Interviewer: The target is a LytR/AlgR family response regulator transcription factor from Streptococcus equi: MALCDDNKAFATAVEDLLYQYNQLVPVELDIYEDPCQLIQSLSNDYHIFLLDIEMDNMSGIALAEHIRKDNLSAIIIFLTSHKEYMENIFHVQTFDYLIKPLNEPYFFECLNRALRVLELDKNFLPFHLATPTIA

The starting design is a 65-residue minibinder: MPPLDDVTIEDVRRVFPPQQFAFAVSMVDLAVRNPGHYAEKVAALSPADRELFAELIRELRELRQ

Backbone model:
Amino acid sequence: MALCDDNKAFATAVEDLLYQYNQLVPVELDIYEDPCQLIQSLSNDYHIFLLDIEMDNMSGIALAEHIRKDNLSAIIIFLTSHKEYMENIFHVQTFDYLIKPLNEPYFFECLNRALRVLELDKNFLPFHLATPTIA
Amino acid sequence: MPPLDDVTIEDVRRVFPPQQFAFAVSMVDLAVRNPGHYAEKVAALSPADRELFAELIRELRELRQ
Repeated sequence: MALCDDNKAFATAVEDLLYQYNQLVPVELDIYEDPCQLIQSLSNDYHIFLLDIEMDNMSGIALAEHIRKDNLSAIIIFLTSHKEYMENIFHVQTFDYLIKPLNEPYFFECLNRALRVLELDKNFLPFHLATPTIA
Repeated sequence: MPPLDDVTIEDVRRVFPPQQFAFAVSMVDLAVRNPGHYAEKVAALSPADRELFAELIRELRELRQ
């Protein structure tokens, strides 16, 4: 999972929430304060992106457009304090959005939905491991 | 009205345009597991987006009939 947000206090809050979440399901977080550094690290093949919309050098919307050029299956979740960015969520095939400051139950619920969708989406499975037990 | 709990990801893919697919999958799952939170998410949409989303959800329910 990759977080891109230039607010260090918020990034620490996300790390603390993931620590609480990881007591049941391990999820690792890489933090990028600069969108350009995340773009250069997309070879790490992240499945989930947490993107702040308002960043100085590049908006989270523009960053998501970069991600979507070569990755249509990754889950993108926006973090925002402003509802007016909601119209752009469909443009970049957004999975969900979360309002700052994060509501802990809603954040965990969002992660549960994302992980459930990734398990059900066979695009991440090897080519011939179609197991009927998922049905 | 038929419930959404029988809806599959493929049903969502057939009804929703590609741009709305990821959000639709997320919200259908939320509606099944936490209807109260789903209602809050839908209420936060613009009036135009709420109407569009309600229409597509209605089509999704009719597909399972």

How does it sit?

Designer: Every structure and outcome here is a computed prediction, with no laboratory measurement behind it. Helix 2 lies at the centre. Its F23 rests against target F90 and Y97 and shares a backbone hydrogen bond with target T94, while its S26, D29 and L30 gather around target R113. Helix 3 reaches target D96, Y97, Y106 and E109, and helix 1 touches target L120.

Interviewer: The first trial changes the binder by Q19→V + F23→W + R33→Y. F23 has those aromatic partners, Q19 grazes target F90 and Q93, and R33 lies against target R116, a like charge.

Designer: The variant is a poorer predicted binder. The pose shifts, W23 trades target Y97 for I89, and binder K41 also loses that tyrosine. V19 reaches target H91 and Y33 bonds to the backbone of target F127, but these gains may not offset the loss.

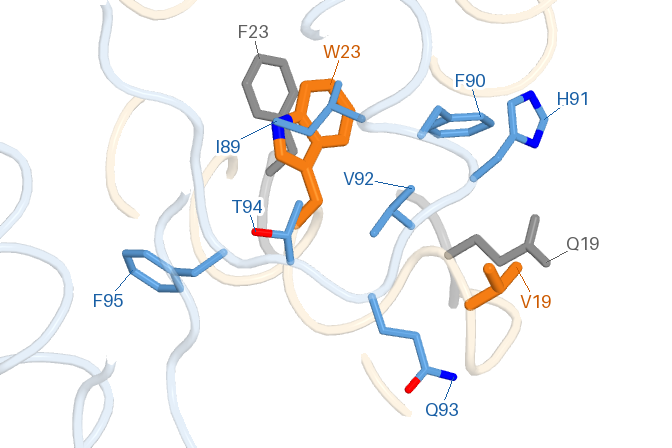
Binder F23→W + Q19→V near target I89, F90 and H91, with old side chains gray, new ones orange and target residues blue. Each close-up shows one of several predicted models, with close polar atoms joined by dashes; the description keeps to bonds found in a majority of the models.

Interviewer: What about K41→R + A44→Q? K41 forms a salt bridge with target D96 and holds Y97, while A44 skims target K83 and Y97.

Designer: This too is a poorer predicted binder. R41 keeps the bridge but approaches positively charged target R113, and binder F23 loses target Y97. Either could contribute.

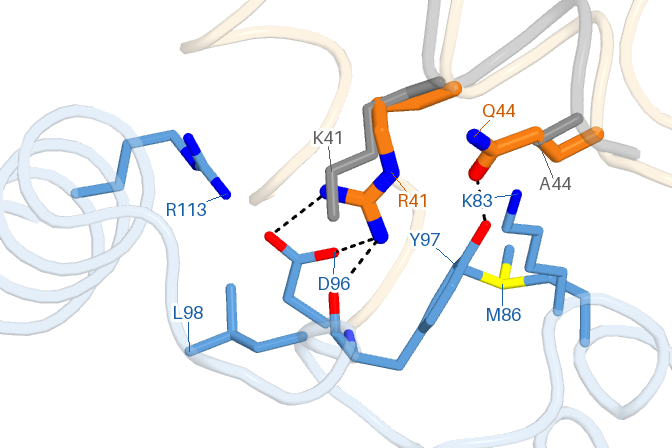
Binder K41→R + A44→Q near target M86, D96, Y97 and R113.

Interviewer: And A22→L + D49→Y? A22 only brushes target Q93, T94 and F95, as D49 in helix 4 does target F90.

Designer: That gives a better predicted binder, which becomes the template, the design later trials build on. L22 settles against target F95 and Y49 against target F90, which binder Q20 leaves. Covering these rings probably helps, though neither substitution is tested alone.

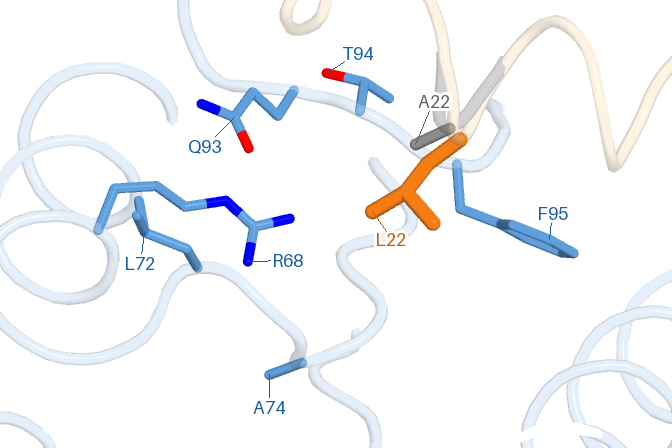
Binder A22→L near target Q93, T94 and F95.

Interviewer: Next is L30→R + S46→Y. L30 lies against target E109 and R113, and loop residue S46 against target E87.

Designer: It is a far poorer predicted binder, with no reliable placement on the target. Arginine might repel target R113, or tyrosine might crowd the loop.

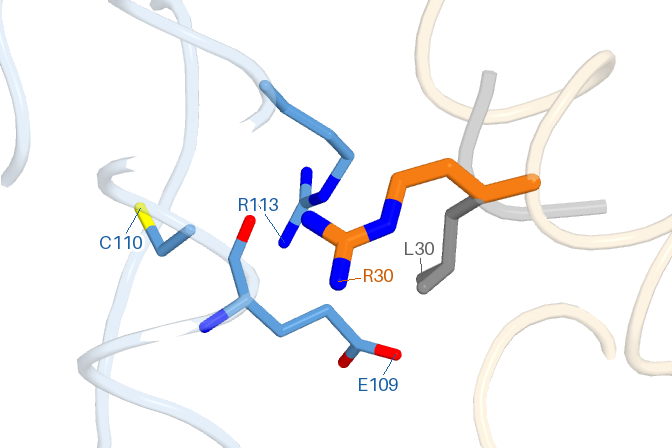
Binder L30→R laid onto the template's pose, near target E109 and R113.

Interviewer: How about D5→E + R13→F + A39→R? They sit in the opening loop, helix 1 and helix 3, and none consistently touches the target.

Designer: The result is a poorer predicted binder. F13 just grazes target F127 and the others stay unengaged, so the contacts do not explain it.

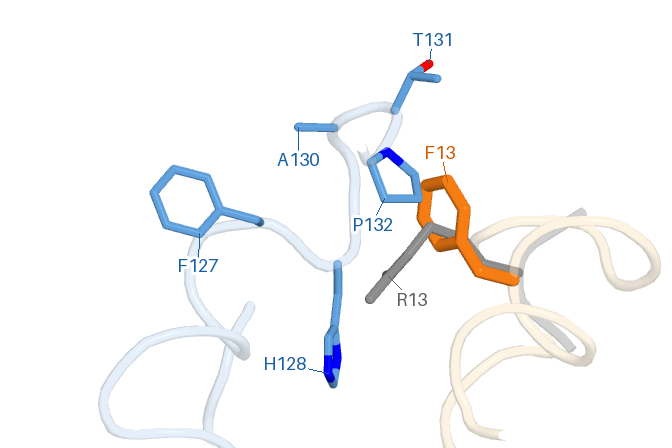
Binder R13→F near target F127 and H128.

Interviewer: Then D29→N + S46→L. D29 rests on target R113 and forms a salt bridge with R116, and S46 touches target E87.

Designer: This is a much poorer predicted binder, and its position is uncertain. Removing a negative charge beside two arginines is a plausible cause, but the loop substitution could also matter.

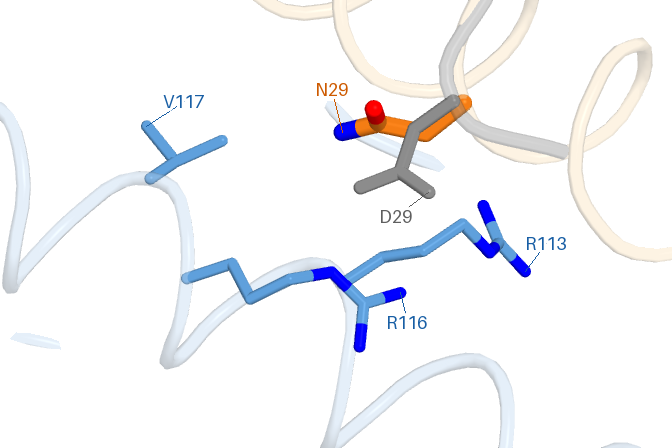
Binder D29→N laid onto the template's pose, near target R113 and R116.

Interviewer: What if the pair is S26→E + D29→N? D29 meets those same arginines, and S26 hydrogen-bonds to target R113 and the backbone of target F95.

Designer: Again it is a far poorer predicted binder without a dependable pose. The repeat casts suspicion on D29→N, although glutamate may also be too long for the serine's place.

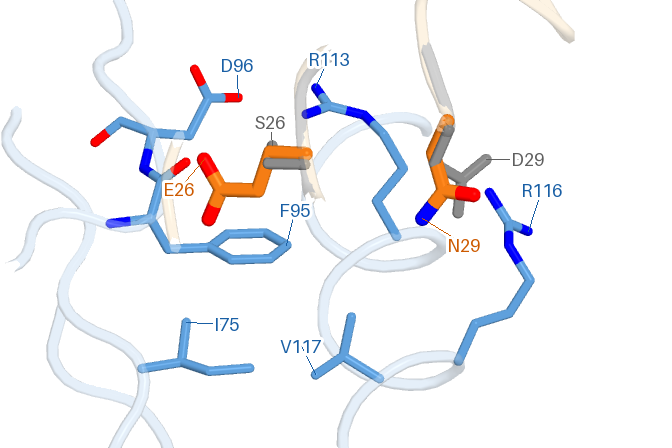
Binder S26→E + D29→N laid onto the template's pose, near target F95, R113 and R116.

Interviewer: Consider H37→F + Y49→V. H37 in helix 3 leans on target Y106 and hydrogen-bonds to E109, while Y49 covers target F90.

Designer: They make a poorer predicted binder. Both new residues still touch those partners, but phenylalanine cannot supply the hydrogen bond. In the shifted pose, binder N34 also loses its bond to target E109, and binder F23 and K41 stop packing against target Y97. Those losses probably count.

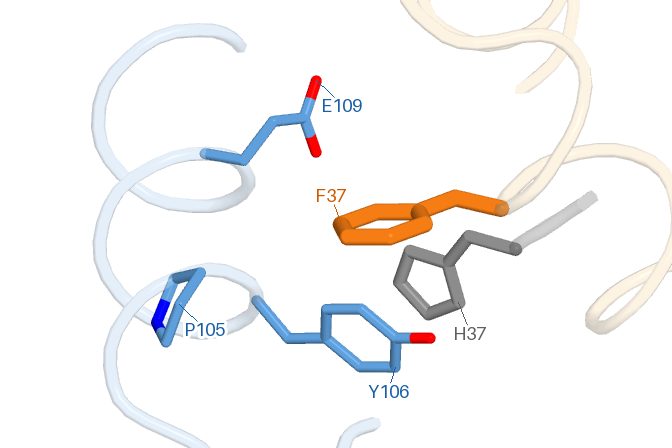
Binder H37→F near target Y106 and E109.

Interviewer: And R13→F + Q19→E + A44→E? R13 has no steady partner, Q19 now rests on target H91, and A44 skims target M86 and Y97.

Designer: That combination is a poorer predicted binder. E44 gains a hydrogen bond to target Y97, but E19 only brushes target H91, and binder L45 loses target F90. F13 stays unengaged. The lost packing may outweigh the new bond.

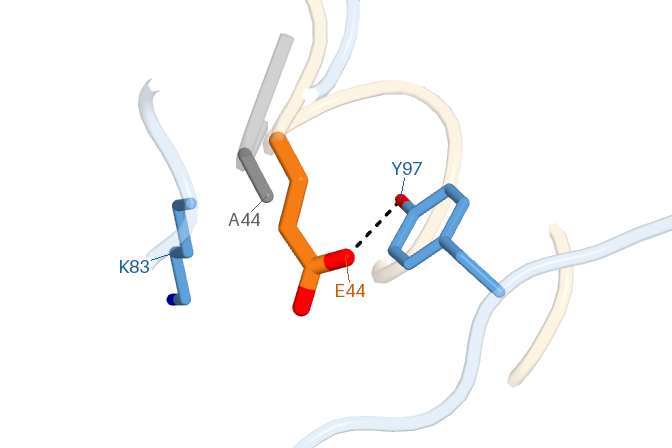
Binder A44→E near target K83 and Y97.

Interviewer: What happens with L22→D + Y49→D, replacing the residues that cover target F95 and F90?

Designer: It is about as good a predicted binder, so the template stays. The pose moves, and D22 forms a salt bridge with target R68 and a hydrogen bond with Q93. Both rings are still contacted. The polar gains may compensate for reduced hydrophobic cover.

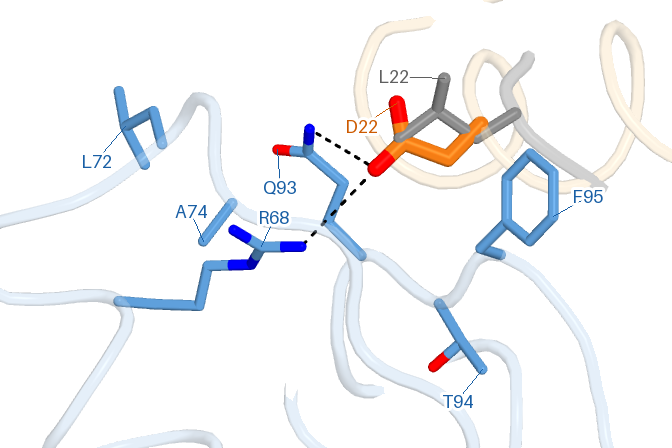
Binder L22→D near target R68, Q93 and F95.

Interviewer: Next comes D6→N + Q20→L, in the opening loop and helix 2. Neither old residue has a lasting contact in the template.

Designer: This is a better predicted binder, and both substitutions carry forward. L20 packs against target F90, while N6 stays free. The pose shifts and binder I9 loses target L120. Extra hydrophobic cover on the ring is the likeliest explanation, though the pair is not separated.

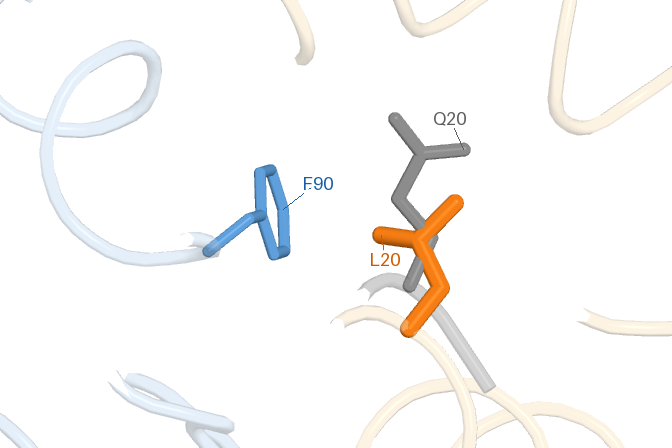
Binder Q20→L near target F90.

Interviewer: What about P3→K + R33→H? P3 has no regular partner, and R33 still lies against target R116.

Designer: The variant is neither a better nor a poorer predicted binder, and it is not kept. K3 stays free, and H33 touches target R116 without the like-charge pairing. However, the pose moves and binder K41 loses a backbone hydrogen bond with target Y97, perhaps cancelling any benefit.

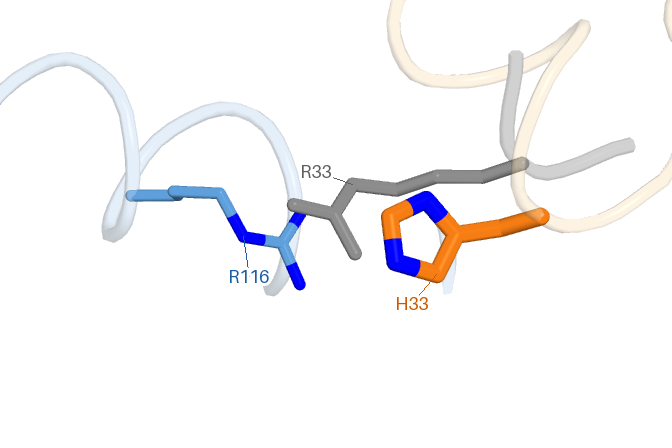
Binder R33→H near target R116.

Interviewer: And S26→Q + K41→L? S26 bonds to target F95 and R113, and K41 to target D96 and Y97.

Designer: A far poorer predicted binder results, with no trustworthy pose. Leucine cannot form the salt bridge, and glutamine, like glutamate earlier, may not fit where serine does.

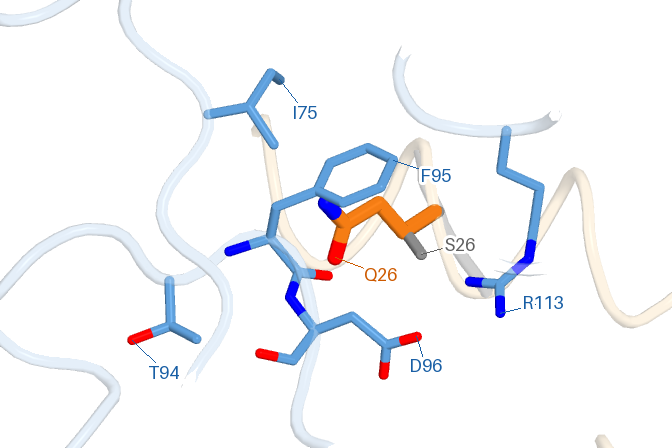
Binder S26→Q laid onto the template's pose, near target F95, D96 and R113.

Interviewer: Take L22→W + F23→M + D29→Y, all in helix 2. L22 touches target F95, F23 target F90, T94 and Y97, and D29 target R113 and R116.

Designer: That is a much poorer predicted binder. In a shifted pose, W22 spreads over target S73, I75, Q93, F95 and V117, and the binder's opening loop gains backbone bonds. Yet Y29 lacks the salt bridge, and neither M23 nor binder K41 packs against target Y97. The added contacts apparently cannot replace these central ones.

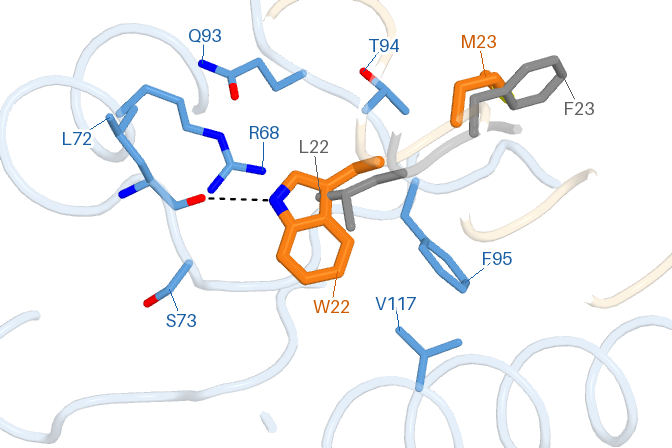
Binder L22→W + F23→M near target S73, Q93, F95 and V117.

Interviewer: How does Q19→E + A44→E + E59→R fare? Q19 grazes target F90, H91 and Q93, A44 grazes target K83, M86 and Y97, and E59 in helix 4 has no steady partner.

Designer: It is a better predicted binder and becomes the template. With a shift in pose, E44 bonds to target Y97 and forms a salt bridge with K83, and binder I9 regains target L120. E19 makes only glancing contact, and R59 nothing steady. The bridge, absent in the earlier trial with E44, may help, but the template and one companion substitution also differ.

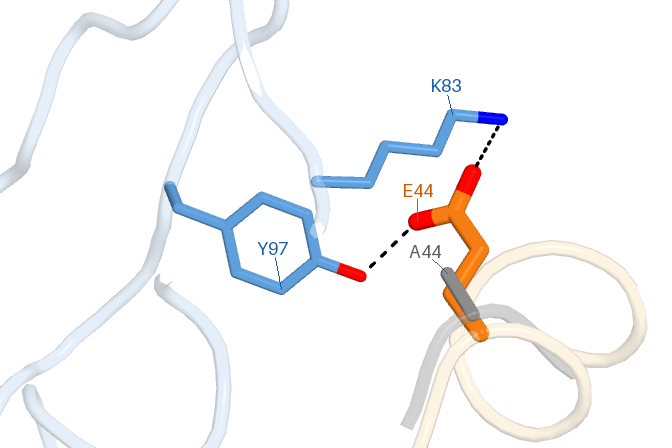
Binder A44→E near target K83 and Y97.

Interviewer: Then R13→F + A43→L, in helices 1 and 3, where neither old residue steadily touches the target?

Designer: This one is a poorer predicted binder. Neither new residue engages, but the pose moves, binder I9 leaves target L120, and binder E44 loses its bridge to target K83. The harm seems indirect.

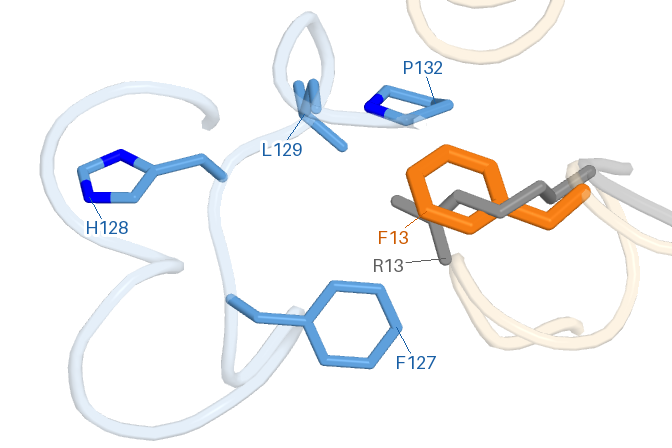
Binder R13→F near target F127 and L129.

Interviewer: What does D5→E + R13→F + A39→R do on this template? D5 now brushes target T133 and A135, while the other two remain free.

Designer: As before, it yields a poorer predicted binder. E5 loses those faint contacts and F13 skims target L129, which explains little.

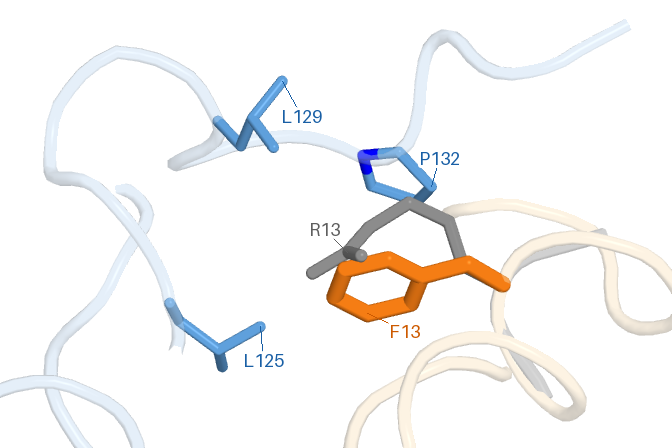
Binder R13→F near target L125, L129 and P132.

Interviewer: And I9→W + R33→V + S46→N? I9 sits against target L120 and I134, R33 against target R116, and S46 hydrogen-bonds to target E87.

Designer: Together they give a poorer predicted binder. W9 reaches target V117, L120, D121 and F127 but leaves I134. V33 and N46 hardly touch the target, so the lost packing and hydrogen bond may outweigh the tryptophan's reach.

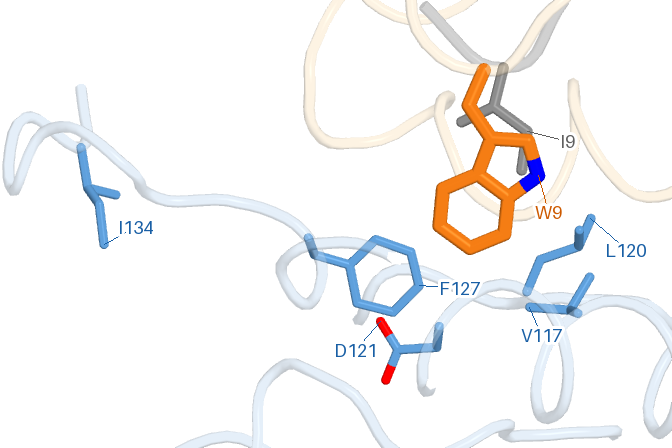
Binder I9→W near target V117, L120, F127 and I134.

Interviewer: What about just D5→E + R13→F, with D5 brushing target T133 and A135 and R13 unengaged?

Designer: It is a poorer predicted binder even without A39→R. F13 packs against target F127, E5 has no steady partner, and binder S46 loses its packing against target E87. Every variant with R13→F fares worse, perhaps because arginine suits this helix surface, but that substitution never appears alone.

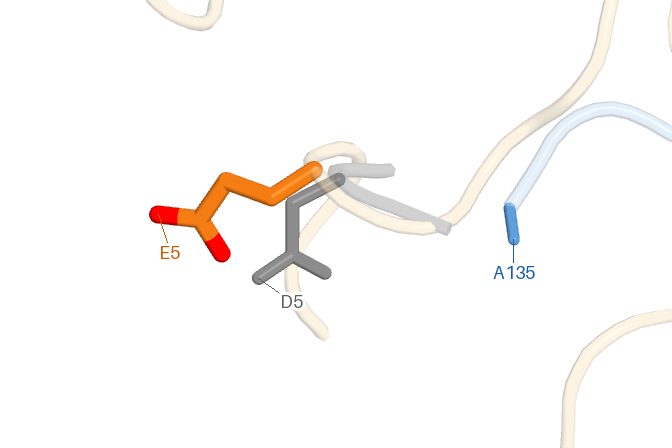
Binder D5→E near target A135.

Interviewer: Which design is best overall?

Designer: The template carrying D6→N + Q19→E + Q20→L + A22→L + A44→E + D49→Y + E59→R. It is a far better predicted binder than the start, with a confidently modelled interface.

Its sequence is: MPPLDNVTIEDVRRVFPPELFLFAVSMVDLAVRNPGHYAEKVAELSPAYRELFAELIRRLRELRQ

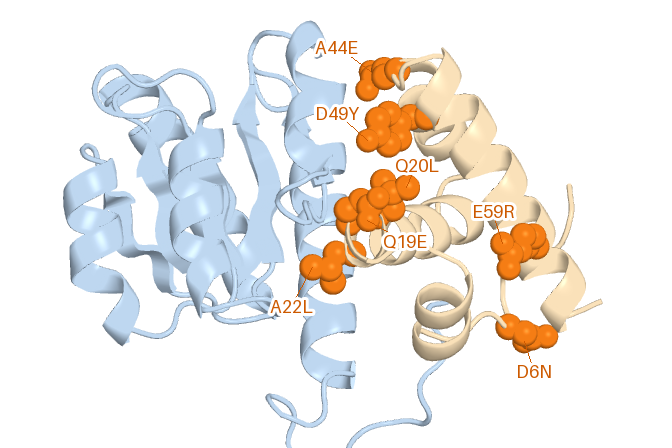
The final complex, with the target pale blue, the binder pale orange and side chains that differ from the start as orange spheres.

Interviewer: So what does this target want from a binder?

Designer: The predictions favor hydrophobic cover for target F90, F95 and Y97, supplied by binder L20, L22, F23 and Y49. Aspartate at binder position 22, reaching target R68, appears to be a workable alternative.

Around that patch they favor matched polar side chains. On the binder, that means a small hydrogen-bonding serine at 26, an acid at 29 facing target R113 and R116, and histidine at 37 for target E109. It also means lysine at 41 for target D96, glutamate at 44 for target K83 and Y97, and serine at 46 for target E87.

Because substitutions come in groups, these preferences are inferences. The predictions argue against enlarging binder S26 or S46, neutralizing binder D29 or K41, bringing positive charge toward target R113, putting phenylalanine at binder position 13, or giving up packing on target Y97 for new contacts elsewhere.